The target is a helix-turn-helix motif protein from Tistrella.

Target sequence: MEAAVTDTLYPYTECGLDNVYLANGYTLRETPYGETLAIHDIDRLHRAIGLALVRRPGGLSGAELRFLRVELGWSQEELARLLGRDKQTVGRWERGESNIDPLAERVLKLIFTEHAGAENTPRLTERLSAFAAETAGGGRMDVVMEERGGWQSRAA

Starting binder sequence: MLVEKIKKEDYDLYIFEVETEKGIVRIYAKVDKLRAPIIYREKDGKREFVEMFPREYKEKVLKNLEKIVKYLVERLR

A model of the two together, with the target as the first chain:
Amino acid sequence: MEAAVTDTLYPYTECGLDNVYLANGYTLRETPYGETLAIHDIDRLHRAIGLALVRRPGGLSGAELRFLRVELGWSQEELARLLGRDKQTVGRWERGESNIDPLAERVLKLIFTEHAGAENTPRLTERLSAFAAETAGGGRMDVVMEERGGWQSRAA
Amino acid sequence: MLVEKIKKEDYDLYIFEVETEKGIVRIYAKVDKLRAPIIYREKDGKREFVEMFPREYKEKVLKNLEKIVKYLVERLR
């Protein structure tokens, strides 16, 4: 355990979330234009962040909803159409102006899991049953990411 | 040299081609509304070189984008 090193977790707000931290896998550099962040395998990192968000107990924040939608490559209108809602409703969810519909949240989590998941994705019905149990729990949780033969999350 | 700008709902994508001693290097700059600006190249279908600027620097990055791209390309050796 490296408690002193982990006290310097990097707050990865660059991804648009305020609850994601990097333990390693990044480099800070000075440039004439400011300090920059370089990340090993950013595509895999963002996929792993999304999986951590959908697998943890508790509901998604508006910012987390936006993160998942953007990683799927969808506009707000495209997501709304999938959910039988209008664009403005998705916008309000993402800005935290209204609560995300719990069923819409469950559907999005399953879609993201299938989109980003490895080849061992369980059947949809099994995942819906697991989601029902998990959604009853928890609040917001921080996500700590570690690169070790690939990006992985761990509990903060 | 900027060769293309693509507007999307969540971001603008700028595509540059920069001449170097070893040939032309293609650089992408993705300027997101809510995320940090990202500047990268692709090689063999993967993003190889990724530099992110703080979100609060978005306007400064946009004003200096071509200069920043040239600076970063010089660092690629």

Every structure and outcome here is a computer prediction, and none has been measured in the lab.

## Trial 1

The binder's loop residue Glu9 forms salt bridges with the target's Arg69 and Lys87, rests against Ser75 and Gln76, and hydrogen-bonds to the Gln76 backbone. Is Glu9Gln predicted to be good or bad for binding?

Neither. Glutamine loses both salt bridges but keeps the backbone bond and adds another hydrogen bond to Gln76, which may compensate. The starting design remains the parent, meaning the best design so far.

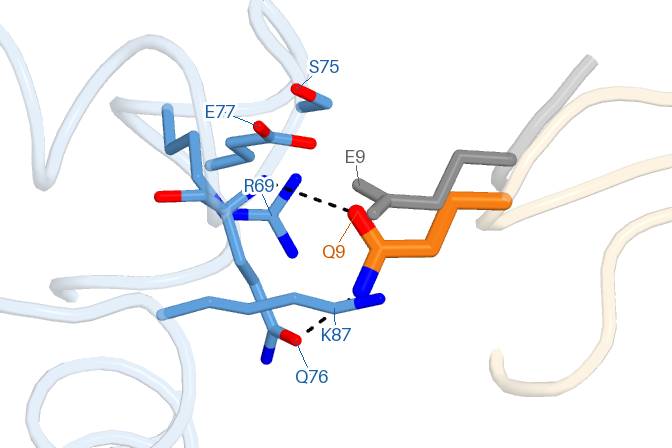
Glu9Gln near the target's Arg69, Gln76 and Lys87, with the old side chain gray, the new one orange and target residues blue. Here and below, any dashes link polar atoms that lie close in one sampled model; the text goes by what most predictions agree on, which may be fewer bonds.

## Trial 2

Glu9Arg reverses the charge that pairs with the target's Arg69 and Lys87. Is the binder expected to bind better?

No, worse, so Glu9 stays. Arginine only grazes the target's Ser75, losing the salt bridges and the Gln76 backbone bond. The nearby positive charges probably repel it.

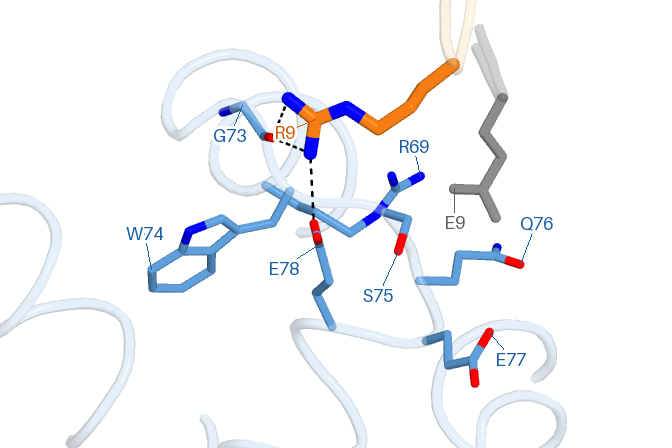
Glu9Arg with the target's Arg69, Ser75 and Gln76.

## Trial 3

The binder's loop residue Arg35 lies against the target's Cys15, Phe67 and Val70, hydrogen-bonds to the backbones of the first two, and pairs with Glu71, despite a like charge nearby on Arg66. Is Arg35His predicted to be beneficial, detrimental or neutral?

Detrimental, and the swap is dropped. Histidine keeps Cys15, touches Gly16 and hydrogen-bonds to Arg66, but loses Phe67, Val70 and Glu71. It seems to lack arginine's reach and charge.

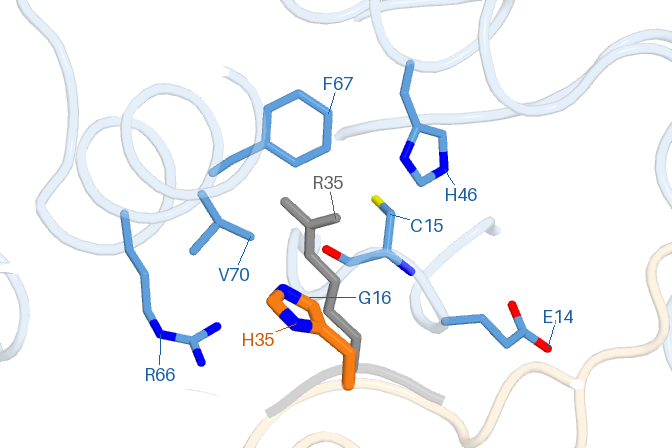
Arg35His with the target's Cys15, Arg66, Phe67 and Val70.

## Trial 4

The binder's loop residue Ala36 touches the target's Glu14, and their backbones share a hydrogen bond. How does Ala36Pro alter predicted recognition?

Recognition worsens greatly, so Ala36 stays. Proline still touches Glu14, but the backbone bond disappears, as does the salt bridge from the binder's Glu9 to the target's Arg69. Proline has no amide hydrogen to donate and restricts the backbone, either of which could explain the damage.

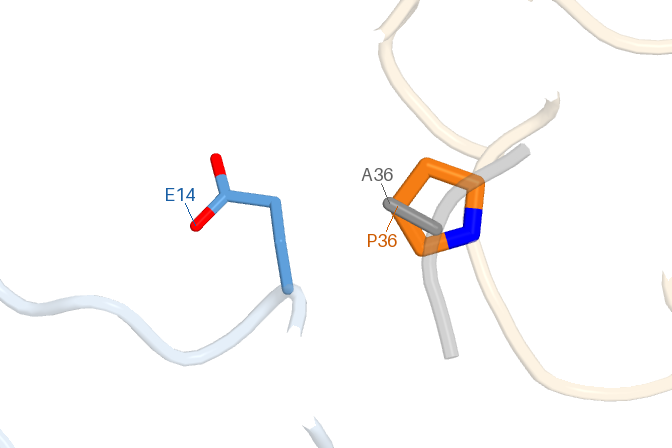
Ala36Pro beside the target's Glu14.

## Trial 5

Asp32, on the binder's third strand, forms a salt bridge with the target's Arg66. How does Asp32Arg change predicted affinity?

It probably lowers it, and the parent stands. The new arginine merely brushes the target's Glu14, and the binder's Asp10 slips off the target's Val70. A positive charge is likely unwelcome so close to Arg66.

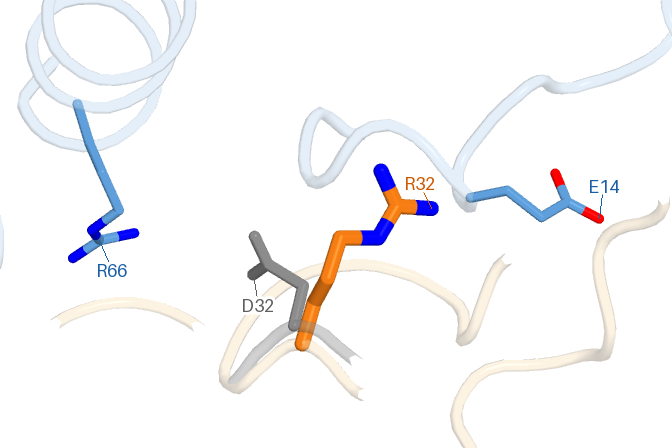
Asp32Arg with the target's Glu14 and Arg66.

## Trial 6

The binder's loop residue Phe49 makes only glancing contact with the target's Arg29. What effect does Phe49Glu have on modelled recognition?

Recognition improves, and this design becomes the parent. Glu49 has no lasting target contact, so contacts do not explain the gain. A negative charge may suit the surroundings of Arg29 better than a little-used greasy ring.

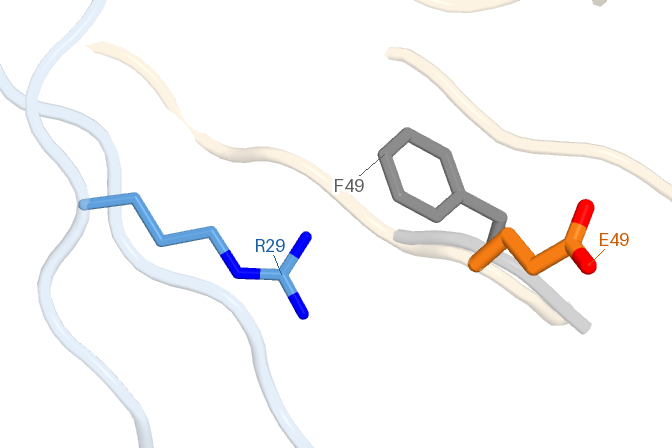
Phe49Glu near the target's Arg29.

## Trial 7

Asp32Tyr puts an aromatic ring in place of the binder aspartate that pairs with the target's Arg66. Is that good or bad for predicted binding?

Neither, so it is not kept. Tyrosine just skims the target's Val70, and Arg66 loses its salt bridges to both position 32 and the binder's Asp10. Those pairings appear dispensable.

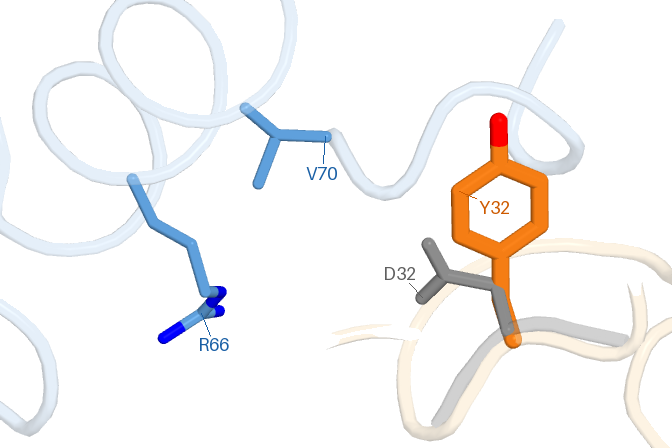
Asp32Tyr with the target's Arg66 and Val70.

## Trial 8

The binder's loop residue Phe53 nestles against the target's Tyr33 and Thr36. Does the modelled binder hold on better with Phe53Leu?

No, far worse, and Phe53 stays. Leucine keeps Thr36 but loses Tyr33, while the binder's Tyr57 leaves the target's Gly34. Being hydrophobic is apparently not enough here, and the ring's size and flat shape probably matter.

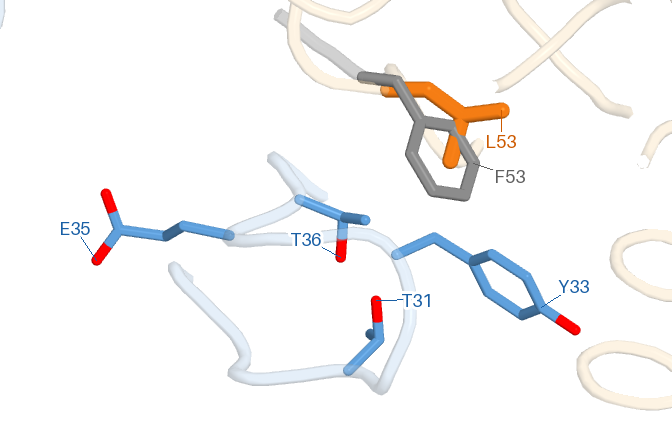
Phe53Leu with the target's Tyr33 and Thr36.

## Trial 9

The binder's loop residue Tyr57 leans on the target's Gly34. Would you expect Tyr57Asp to be beneficial, detrimental or neutral?

It is predicted to be beneficial, and it joins Phe49Glu in the parent. Asp57 makes no persistent target contact. The ring's touch on Gly34 seems unnecessary, but the contacts leave the improvement unexplained.

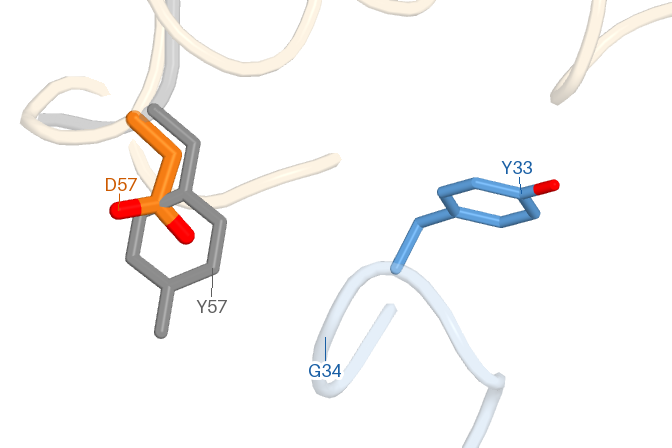
Tyr57Asp near the target's Tyr33 and Gly34.

## Trial 10

Glu17, on the binder's second strand, has no regular contact with the target. How does Glu17Asp alter computed recognition?

Recognition is essentially unchanged, and so is the parent. Aspartate makes no steady contact either, and it keeps the same charge, so the target probably senses little difference.

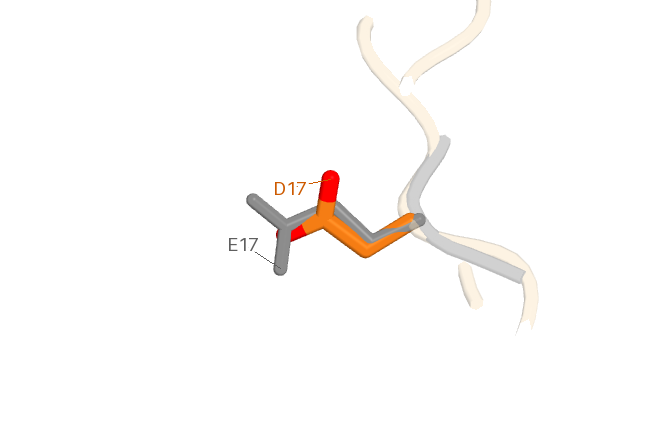
Glu17Asp, with no target residue close enough to be drawn.

## Trial 11

The binder's Glu9 still pairs with the target's Arg69 and Lys87 and bonds to the Gln76 backbone. What does Glu9Tyr do to predicted affinity?

It probably lowers it, so the swap is discarded. Tyrosine touches and hydrogen-bonds to Gln76, but loses the backbone bond and both salt bridges. Since glutamine is tolerated without those bridges, the backbone bond, which arginine also loses, may be what counts.

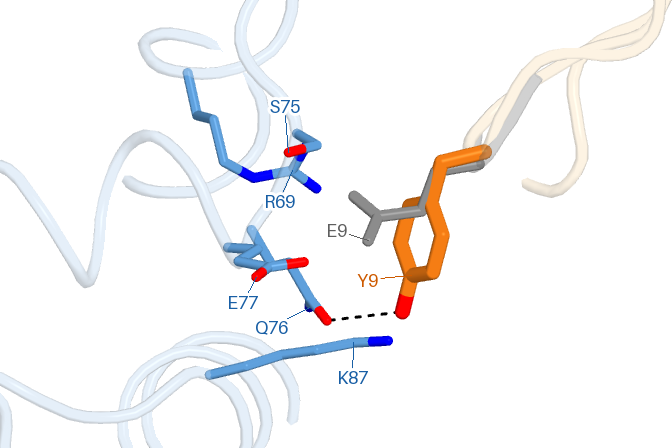
Glu9Tyr with the target's Arg69, Gln76 and Lys87.

## Trial 12

In this parent, the binder's Arg35 contacts the target's Cys15, Phe67 and Val70, bonds to the Cys15 backbone and pairs with Glu71. How well is the binder predicted to recognise the target with Arg35Phe?

Recognition suffers, and Arg35 stays. Phenylalanine preserves the packing and adds Gly16, but forms neither the hydrogen bond nor the salt bridge. Filling the space seems insufficient without arginine's charged tip.

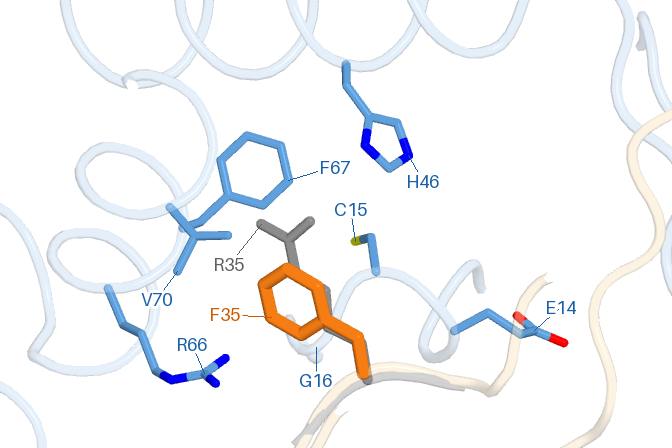
Arg35Phe with the target's Cys15, Gly16, Phe67 and Val70.

## Trial 13

Phe53Lys replaces the binder ring lying against the target's Tyr33 and Thr36 with a flexible, charged chain. Is it good or bad for modelled binding?

Very bad, and the parent stands. Like leucine, lysine keeps Thr36 and loses Tyr33, which strengthens the case for a ring here. The binder's Arg47 also loses contact with the target's Ile42, although the binder's Ile38 now touches it.

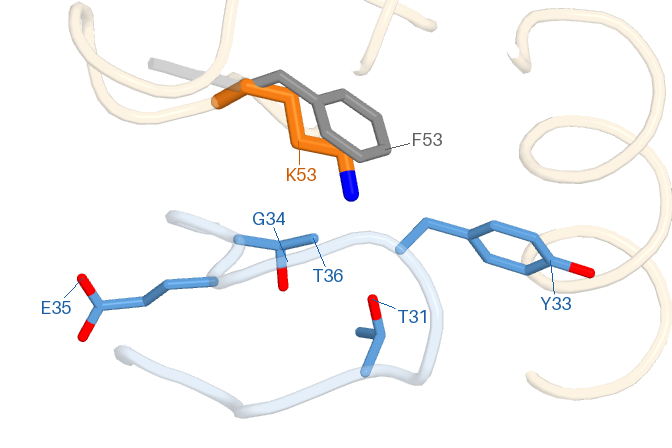
Phe53Lys with the target's Tyr33 and Thr36.

## Trial 14

Arg47, on the binder's fifth strand, sits against the target's Ile42 and Asp43, holding the latter through a salt bridge and a backbone hydrogen bond. Is binding predicted to be better with Arg47Gln?

No, worse, so Arg47 stays. Glutamine keeps the packing and the hydrogen bond, which points to the lost charge pairing as the likely cause. The salt bridge between the binder's Glu9 and the target's Lys87 also disappears.

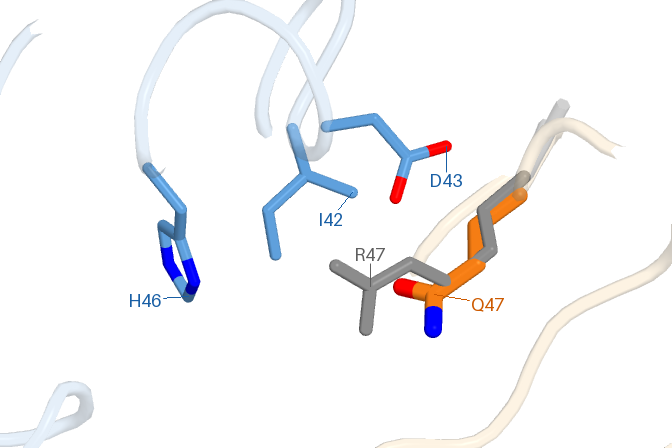
Arg47Gln with the target's Ile42, Asp43 and His46.

## Trial 15

The binder's Asp32 still forms its salt bridge with the target's Arg66. Is Asp32Phe beneficial, detrimental or neutral for predicted binding?

Beneficial, and this design becomes the parent. Phenylalanine only brushes the target's Val70, and Arg66 loses its pairing with the binder's Asp10 but is no longer close to the binder's positive Arg35. Tyrosine makes the same changes without a gain, though in an earlier parent, so the contacts do not explain the difference.

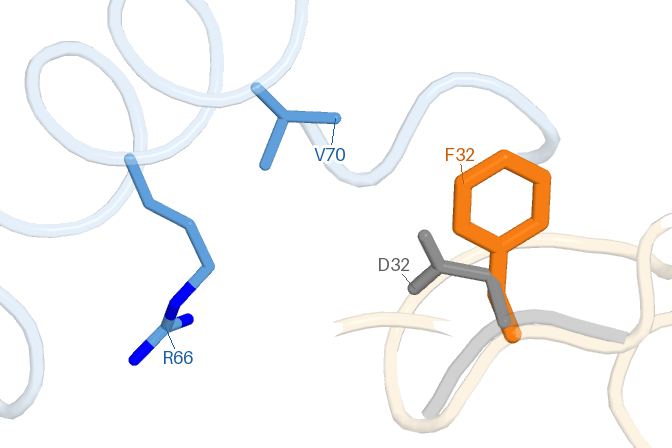
Asp32Phe with the target's Arg66 and Val70.

## Trial 16

With Phe32 in place, the binder's Arg35 lies against the target's Cys15, Phe67 and Val70, bonds to the Cys15 and Phe67 backbones and pairs with Glu71. How does Arg35Phe alter predicted recognition in this setting?

Recognition worsens, and the parent stands. The ring touches Cys15, Gly16, Arg66 and Val70, but loses Phe67 and all of arginine's polar bonds. Every replacement tried here gives up the Glu71 salt bridge, suggesting that it matters.

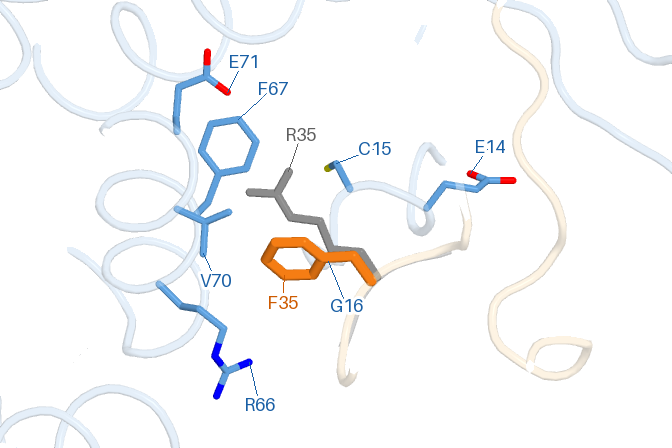
Arg35Phe with the target's Cys15, Arg66, Phe67, Val70 and Glu71.

## What the target wants

The best design overall carries Asp32Phe/Phe49Glu/Tyr57Asp. It is predicted to bind far better than the starting design, with a confidently modelled interface.

Final binder sequence: MLVEKIKKEDYDLYIFEVETEKGIVRIYAKVFKLRAPIIYREKDGKREEVEMFPREDKEKVLKNLEKIVKYLVERLR

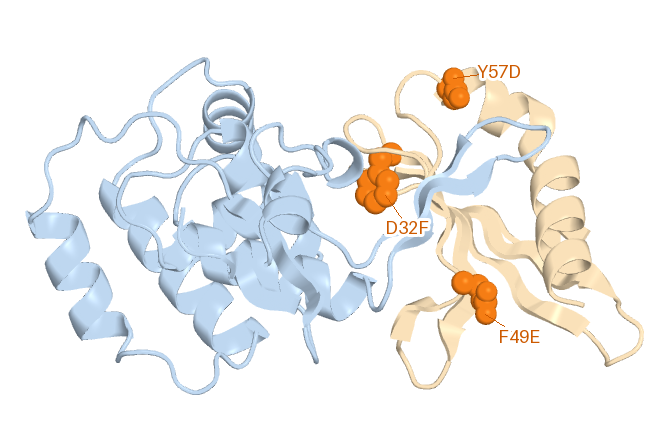
The whole final complex, with the target pale blue, the binder pale orange and the side chains that differ from the start as orange spheres.

The predictions favor keeping the binder's main anchors: Phe53, whose ring meets the target's Tyr33, and Ala36, whose backbone bonds to the target's Glu14. They also favor long, positive side chains at binder positions 35 and 47, where arginines pair with the target's Glu71 and Asp43. Binder position 9 suits glutamate or glutamine, both of which reach the target's Gln76 backbone.

Other modelled contacts go untested. The binder's Val50, Glu51 and Met52 form a strand that meets the target's Ile42, Arg29 and Leu37, respectively, while the binder's helix surrounds the target's Tyr33 with Lys60, Asn64, Lys67, Ile68 and Tyr71.

The predicted gains come at the margins of the interface, from acidic side chains at binder positions 49 and 57 and phenylalanine at 32, none of which makes a substantial target contact. The predictions argue most strongly against proline at binder position 36 and leucine or lysine at 53. They also disfavor arginine at 9 or 32, near the target's positive residues, tyrosine at 9, and giving up the arginine at 35 or 47.